Researcher: The target is the THUMP domain of ribosomal RNA large subunit methyltransferase K/L from Hydrogenovibrio crunogenus: VGYRSCLWSRLANRIYLVLLETELPNQEALSSVVQSIDWSKHIDKEGTFAVSFSGQGLGITHSHYGALKIKDGIVDYFREHYQVRPSIDTEVPDIRVHGHLNRNQLTLSLDL

The starting binder is an antibody Fv: VH: QVQLQESGPGLVKPSQTLSLTCSFSGFSLSDRMYGAGWIRQPSGKGLEWLAYILWNDITYYNPSLKSRLTISKDTSKNQVSLKITSVTAADTAVYFCARVKNFALDYWGQGTLVTVSS VL: DIQMTQSTSSLSASVGDRVTITCRASQRVGKLLAWYQQKPGKAVKLLIYYASILQSGVPSRFSGSGSGTDYTLTISSLQQEDFATYFCQQAFLSHTTFGQGTKLEIK

Where do they meet?

Modeller: Every structure and outcome here is a computed prediction, untested by experiment. Numbering runs sequentially along each chain. The heavy-chain loops lie mainly along a target strand spanning L17 to E23, with heavy-chain F103 reaching between that strand and a helix bearing V33. The light chain covers this helix, where the backbones of light-chain L93 and S94 hydrogen-bond to the backbone of target S36, and extends toward target E80. The starting design is our first reference, and any mutant that improves on the reference replaces it.

Researcher: What does heavy-chain R32F do?

Modeller: It is expected to hurt, so the reference stands. This arginine in CDR-H1 forms a salt bridge with target E21, whereas phenylalanine only rests against the glutamate. A nonpolar ring is probably a poor partner for that charged group.

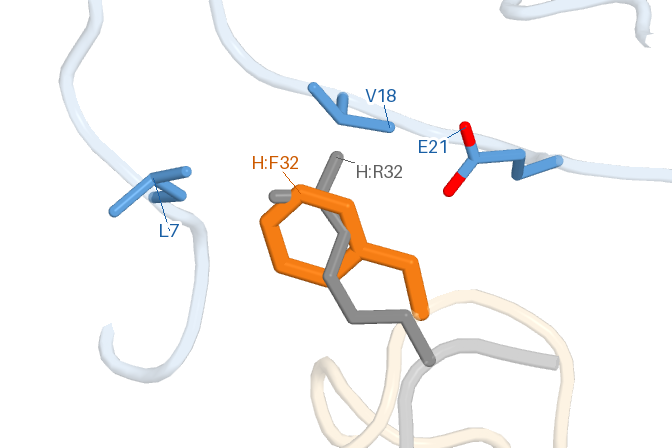
Heavy-chain R32F, with the old side chain in gray, the new one in orange and target L7, V18 and E21 in blue. The close-ups each come from a single predicted structure, whose polar contacts are dashed; the text follows the consensus of the predictions, so the two can differ.

Researcher: And heavy-chain M33R, next door?

Modeller: That is favored by the calculation and becomes the reference. Methionine lies against target E21, T22 and E23, while arginine has no persistent contact. Heavy-chain R32 and N102 now fit more closely against target E21 and E23, respectively. Positive charge may suit this acidic stretch, though no direct contact of the new arginine explains the gain.

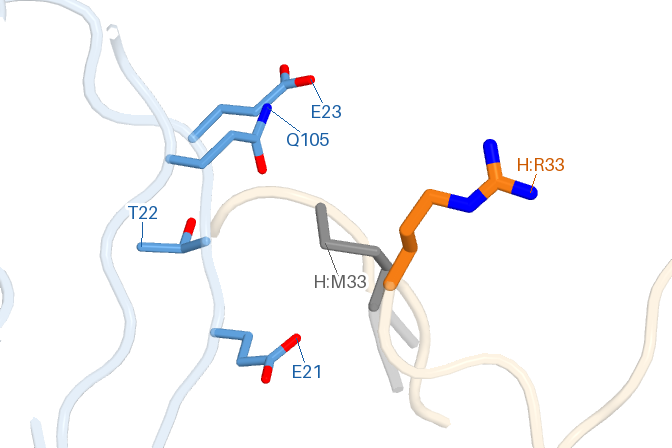
Heavy-chain M33R with target E21, T22, E23 and Q105.

Researcher: With R33 in place, what about heavy-chain R32S?

Modeller: It is predicted to be harmless, but brings no gain, and R32 stays. Serine trades the salt bridge and packing with target E21 for a hydrogen bond to it. Taken with the phenylalanine result, this suggests that a polar partner matters more here than a full charge.

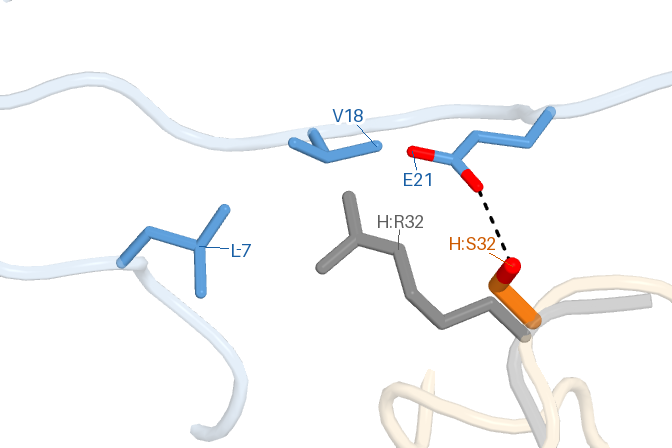
Heavy-chain R32S with target L7, V18 and E21.

Researcher: How does heavy-chain N102K fare?

Modeller: The calculation disfavors it. In CDR-H3, asparagine hydrogen-bonds to target T22 and to both the side chain and backbone of E23. Lysine lies against E23 and forms a salt bridge with it, but gives up those hydrogen bonds. The charge pair apparently cannot replace a short, well-placed amide.

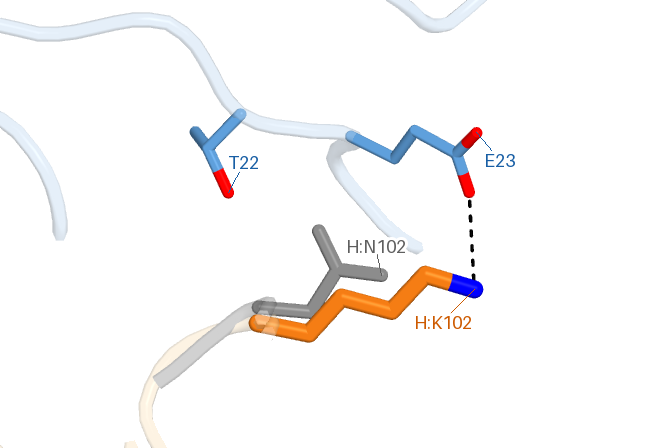
Heavy-chain N102K beside target T22 and E23.

Researcher: What happens with heavy-chain N56I?

Modeller: It is expected to make little difference and is not kept. This CDR-H2 position exchanges a hydrogen bond to the backbone of target V18 for nonpolar contact with L19. Heavy-chain Y60 gains contact with target K41, while heavy-chain I58 loses target L19 and heavy-chain N102 eases off target E23. The gains and losses seem to cancel.

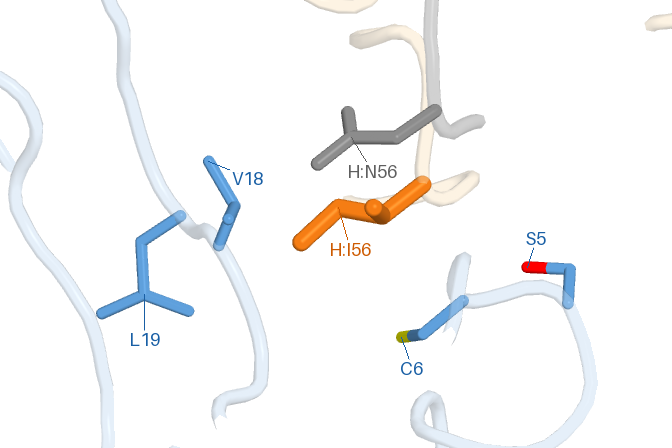
Heavy-chain N56I with target S5, C6, V18 and L19.

Researcher: What about light-chain F92V?

Modeller: That is predicted to be very harmful. The CDR-L3 phenylalanine covers target Q35 and S36, and valine reaches only S36. Light-chain L93 and S94 also lose hydrogen bonding to the S36 backbone. New contacts, from heavy-chain F103 to target S36 and light-chain G30 to target S32, do not compensate. A short side chain branched near the backbone may distort the loop.

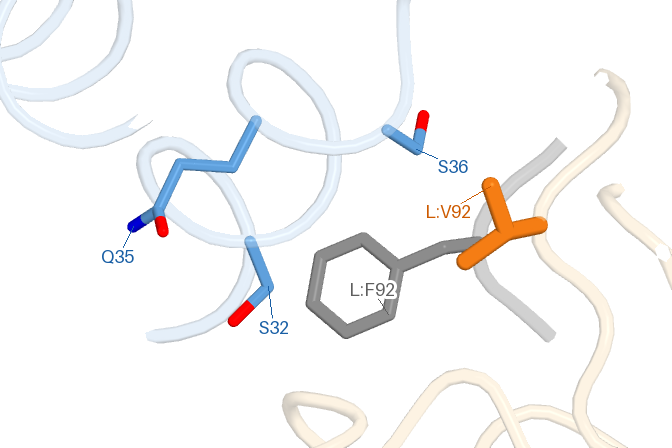
Light-chain F92V against target S32, Q35 and S36.

Researcher: And light-chain H95S, in the same loop?

Modeller: The calculation is indifferent, so histidine remains. It only grazes target E80 and H81 in this reference, and serine makes no lasting contact, so there is probably little to lose.

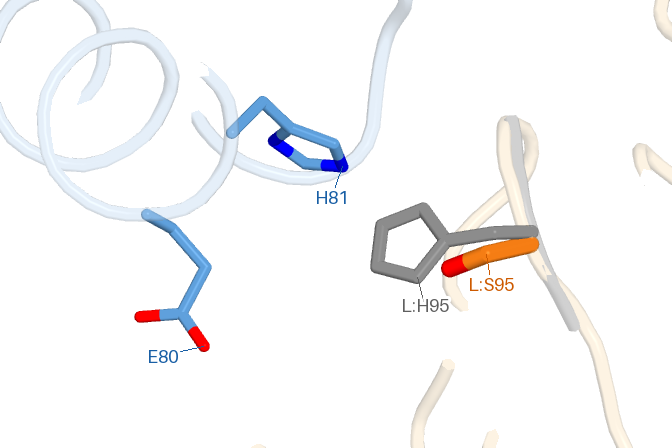
Light-chain H95S near target E80 and H81.

Researcher: What is predicted for light-chain S94P?

Modeller: It is expected to hurt badly. Serine hydrogen-bonds to the backbone of target S36 through both its own backbone and its side chain, and touches target D38. The mutant cannot be placed reliably on the target, so its contacts are unknown. Proline lacks both a backbone NH and a hydroxyl, which plausibly removes this anchor.

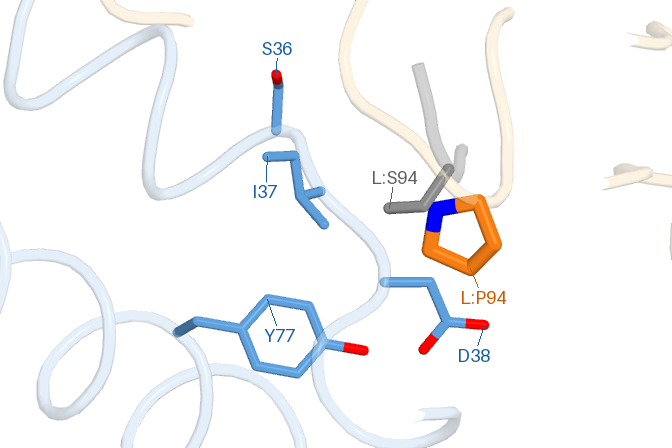
Light-chain S94P with target S36, I37, D38 and Y77.

Researcher: And light-chain K31P?

Modeller: This mutation is predicted to be helpful and joins heavy-chain M33R in the reference. The CDR-L1 lysine has no stable contact, whereas proline sits against A29 and S32 on the target helix. Its compact ring seems to suit these small residues, and it may also stiffen the loop.

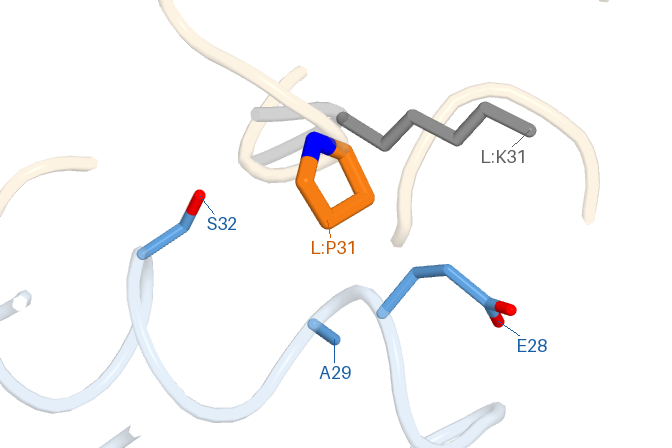
Light-chain K31P beside target E28, A29 and S32.

Researcher: From there, what does light-chain L93H do?

Modeller: It is strongly disfavored by the calculation. Leucine's backbone hydrogen bond with target S36 disappears, and histidine instead touches target Q35 and hydrogen-bonds to E80 and H81. Despite added packing elsewhere, light-chain F92 loses target S36, and light-chain Y50 and H95 lose their hydrogen bonds to the target's E23 backbone and E80, respectively. The new contacts may draw the loop out of register.

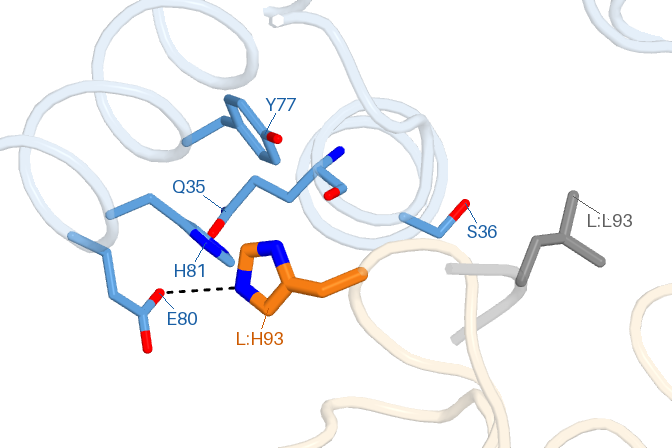
Light-chain L93H, with the old binder laid onto the new pose, near target Q35, S36, E80 and H81.

Researcher: How does heavy-chain R32S look now that light-chain P31 is present?

Modeller: Again it is predicted to be harmless, and the reference keeps arginine. A hydrogen bond to target E21 replaces the salt bridge and packing, supporting the idea that a polar contact suffices.

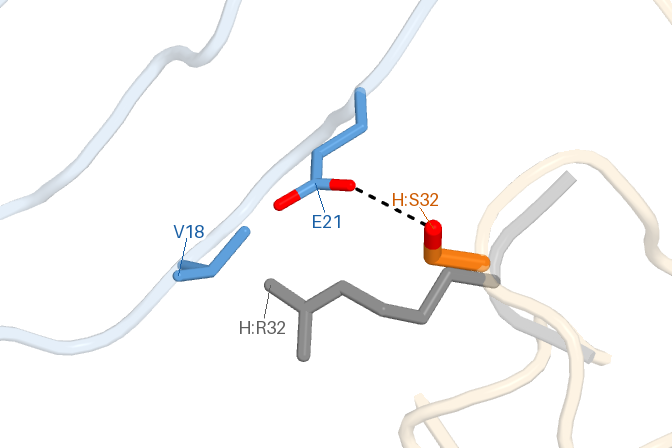
Heavy-chain R32S with target V18 and E21.

Researcher: What about light-chain F92K?

Modeller: It is expected neither to help nor to hurt, so F92 stays. Lysine loses target Q35, keeps S36 and adds a salt bridge to E80. Light-chain S94 gains target I37, while light-chain L32 and H95 shed contacts. Unlike valine, lysine preserves the loop's hydrogen bonds to target S36, which may be why it is tolerated.

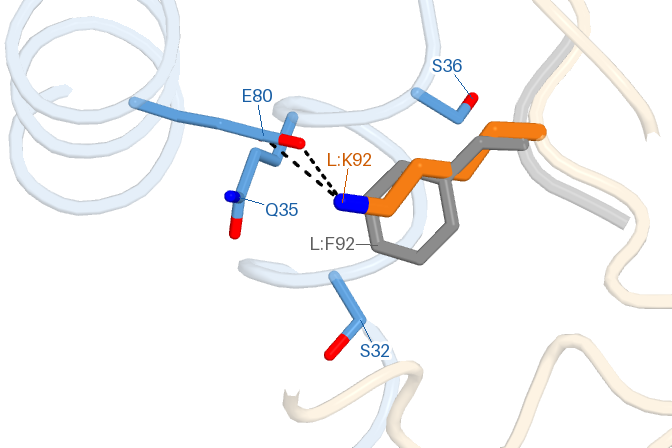
Light-chain F92K with target S32, Q35, S36 and E80.

Researcher: And heavy-chain F103Y?

Modeller: That is predicted to be very harmful. Phenylalanine nestles among target L20, T22 and V33. Tyrosine keeps these contacts and adds hydrogen bonds to target S36 and the V33 backbone, so the contacts do not explain the result. Burying a hydroxyl in this largely nonpolar spot may cost more than those bonds return.

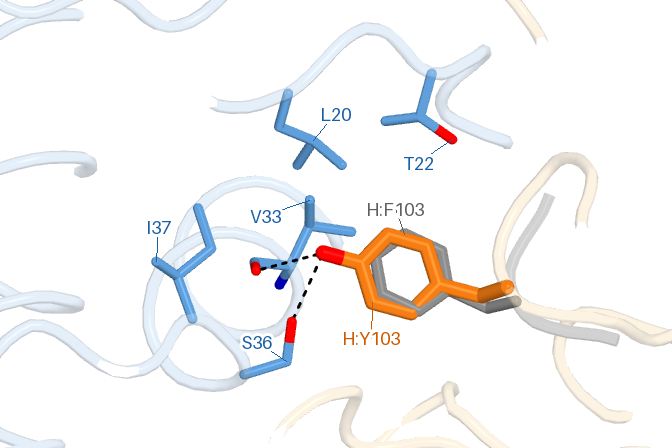
Heavy-chain F103Y among target L20, T22, V33, S36 and I37.

Researcher: How about heavy-chain N102R?

Modeller: It is expected to hurt. Like lysine, arginine replaces the hydrogen bonds to target T22 and E23 with a salt bridge to E23. Light-chain H95 also loses its bond to target E80. Both long, basic residues seem unable to reproduce asparagine's geometry.

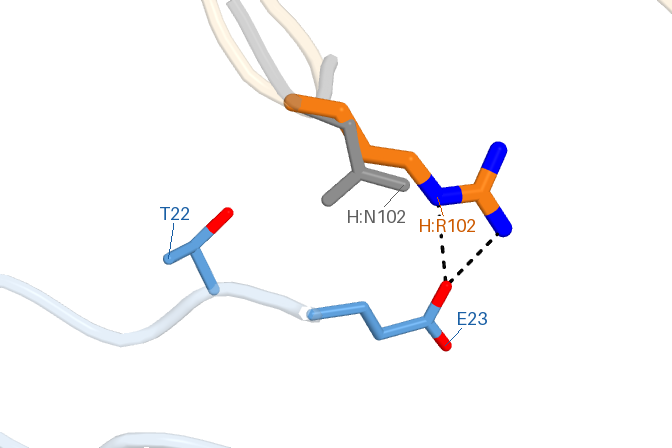
Heavy-chain N102R beside target T22 and E23.

Researcher: What does light-chain Q55E do?

Modeller: It is predicted to be neutral and is not carried forward. Neither glutamine nor glutamate engages the target from this CDR-L2 position, so the added charge is probably too remote to matter.

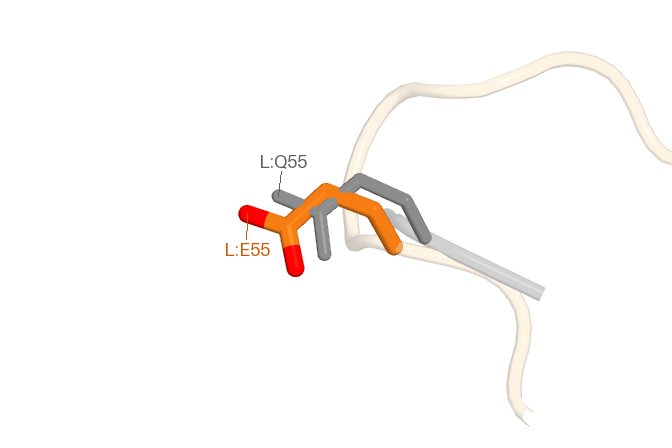
Light-chain Q55E, with no target residue close enough to be drawn.

Researcher: And light-chain S94N?

Modeller: The calculation shows no clear preference, leaving serine in place. Asparagine retains the bonding to the backbone of target S36 and the contact with D38, and adds hydrogen bonds to the Q35 and I37 backbones. Light-chain H95 loses its bond to target E80. Set beside proline, this suggests that keeping the anchor matters more than adding to it.

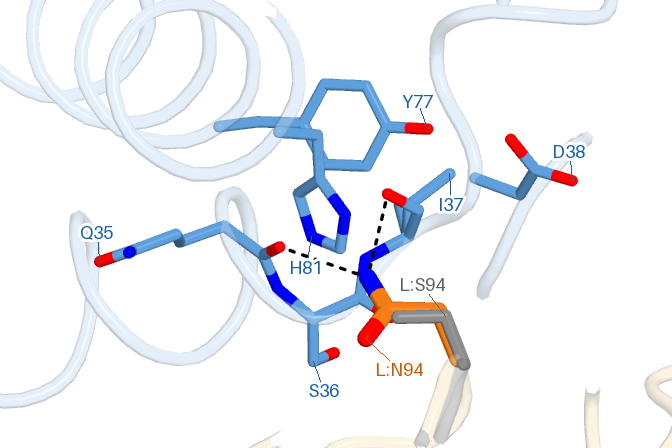
Light-chain S94N with target Q35, S36, I37 and D38.

Researcher: What happens with heavy-chain W55V?

Modeller: It is expected to help and enters the reference. Tryptophan in CDR-H2 touches target V18, while valine meets both V18 and L19. Heavy-chain R33 now reaches target E21, heavy-chain N56 reaches target L17, and light-chain Y50 gains target V33. The smaller side chain probably lets the loops settle closer to this hydrophobic part of the strand.

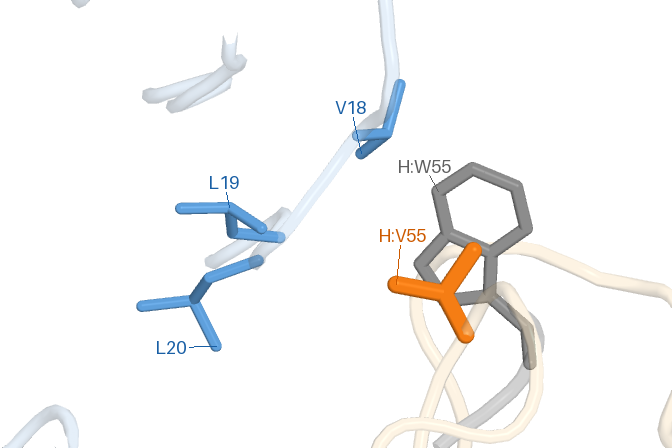
Heavy-chain W55V, with the old binder laid onto the new pose, beside target V18, L19 and L20.

Researcher: And heavy-chain V55Y?

Modeller: The calculation strongly disfavors it, so valine stays. Tyrosine touches target V18 and hydrogen-bonds to its backbone, but loses L19. The contacts of heavy-chain R33 with target E21 and heavy-chain N56 with target L17 also vanish. As with tryptophan, a bulky ring may hold the loops away.

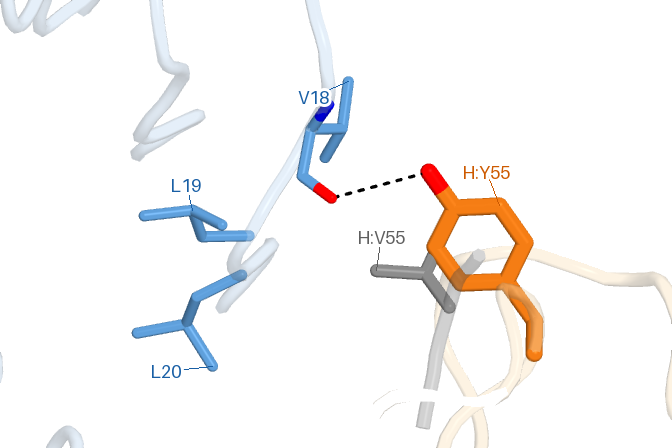
Heavy-chain V55Y beside target V18, L19 and L20.

Researcher: Which design comes out best overall?

Modeller: The one carrying heavy-chain M33R/W55V and light-chain K31P. It is strongly favored over the start, and its interface is predicted with confidence.

Its sequence is: VH: QVQLQESGPGLVKPSQTLSLTCSFSGFSLSDRRYGAGWIRQPSGKGLEWLAYILVNDITYYNPSLKSRLTISKDTSKNQVSLKITSVTAADTAVYFCARVKNFALDYWGQGTLVTVSS VL: DIQMTQSTSSLSASVGDRVTITCRASQRVGPLLAWYQQKPGKAVKLLIYYASILQSGVPSRFSGSGSGTDYTLTISSLQQEDFATYFCQQAFLSHTTFGQGTKLEIK

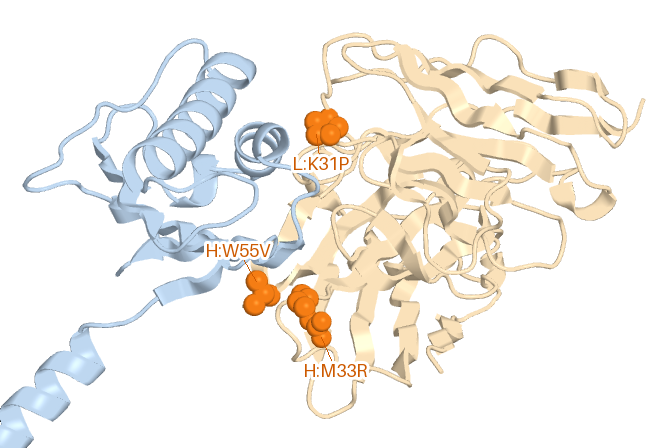
The whole final complex, with the target in pale blue, the binder in pale orange and side chains that differ from the start as orange spheres.

Researcher: So what does this target want from a binder?

Modeller: Along the strand, the predictions favor a compact hydrophobic residue at heavy-chain 55 against target V18 and L19, a polar partner for target E21 at heavy-chain 32, and arginine over methionine at heavy-chain 33. They favor asparagine at heavy-chain 102 for hydrogen bonding to target T22 and E23, and phenylalanine at heavy-chain 103 against target L20 and V33.

On the helix, they favor proline at light-chain 31 and a CDR-L3 that keeps light-chain 93 and 94 bonded to the backbone of target S36. Light-chain 92 accepts phenylalanine or lysine, and light-chain 94 serine or asparagine.

In the heavy chain, the predictions argue against phenylalanine at 32, bulky aromatics at 55, long basic residues at 102 and tyrosine at 103. In the light chain, they argue against valine at 92, histidine at 93 and proline at 94. Across these mutants, they favor close fit and preserved backbone hydrogen bonds over simply adding polar contacts.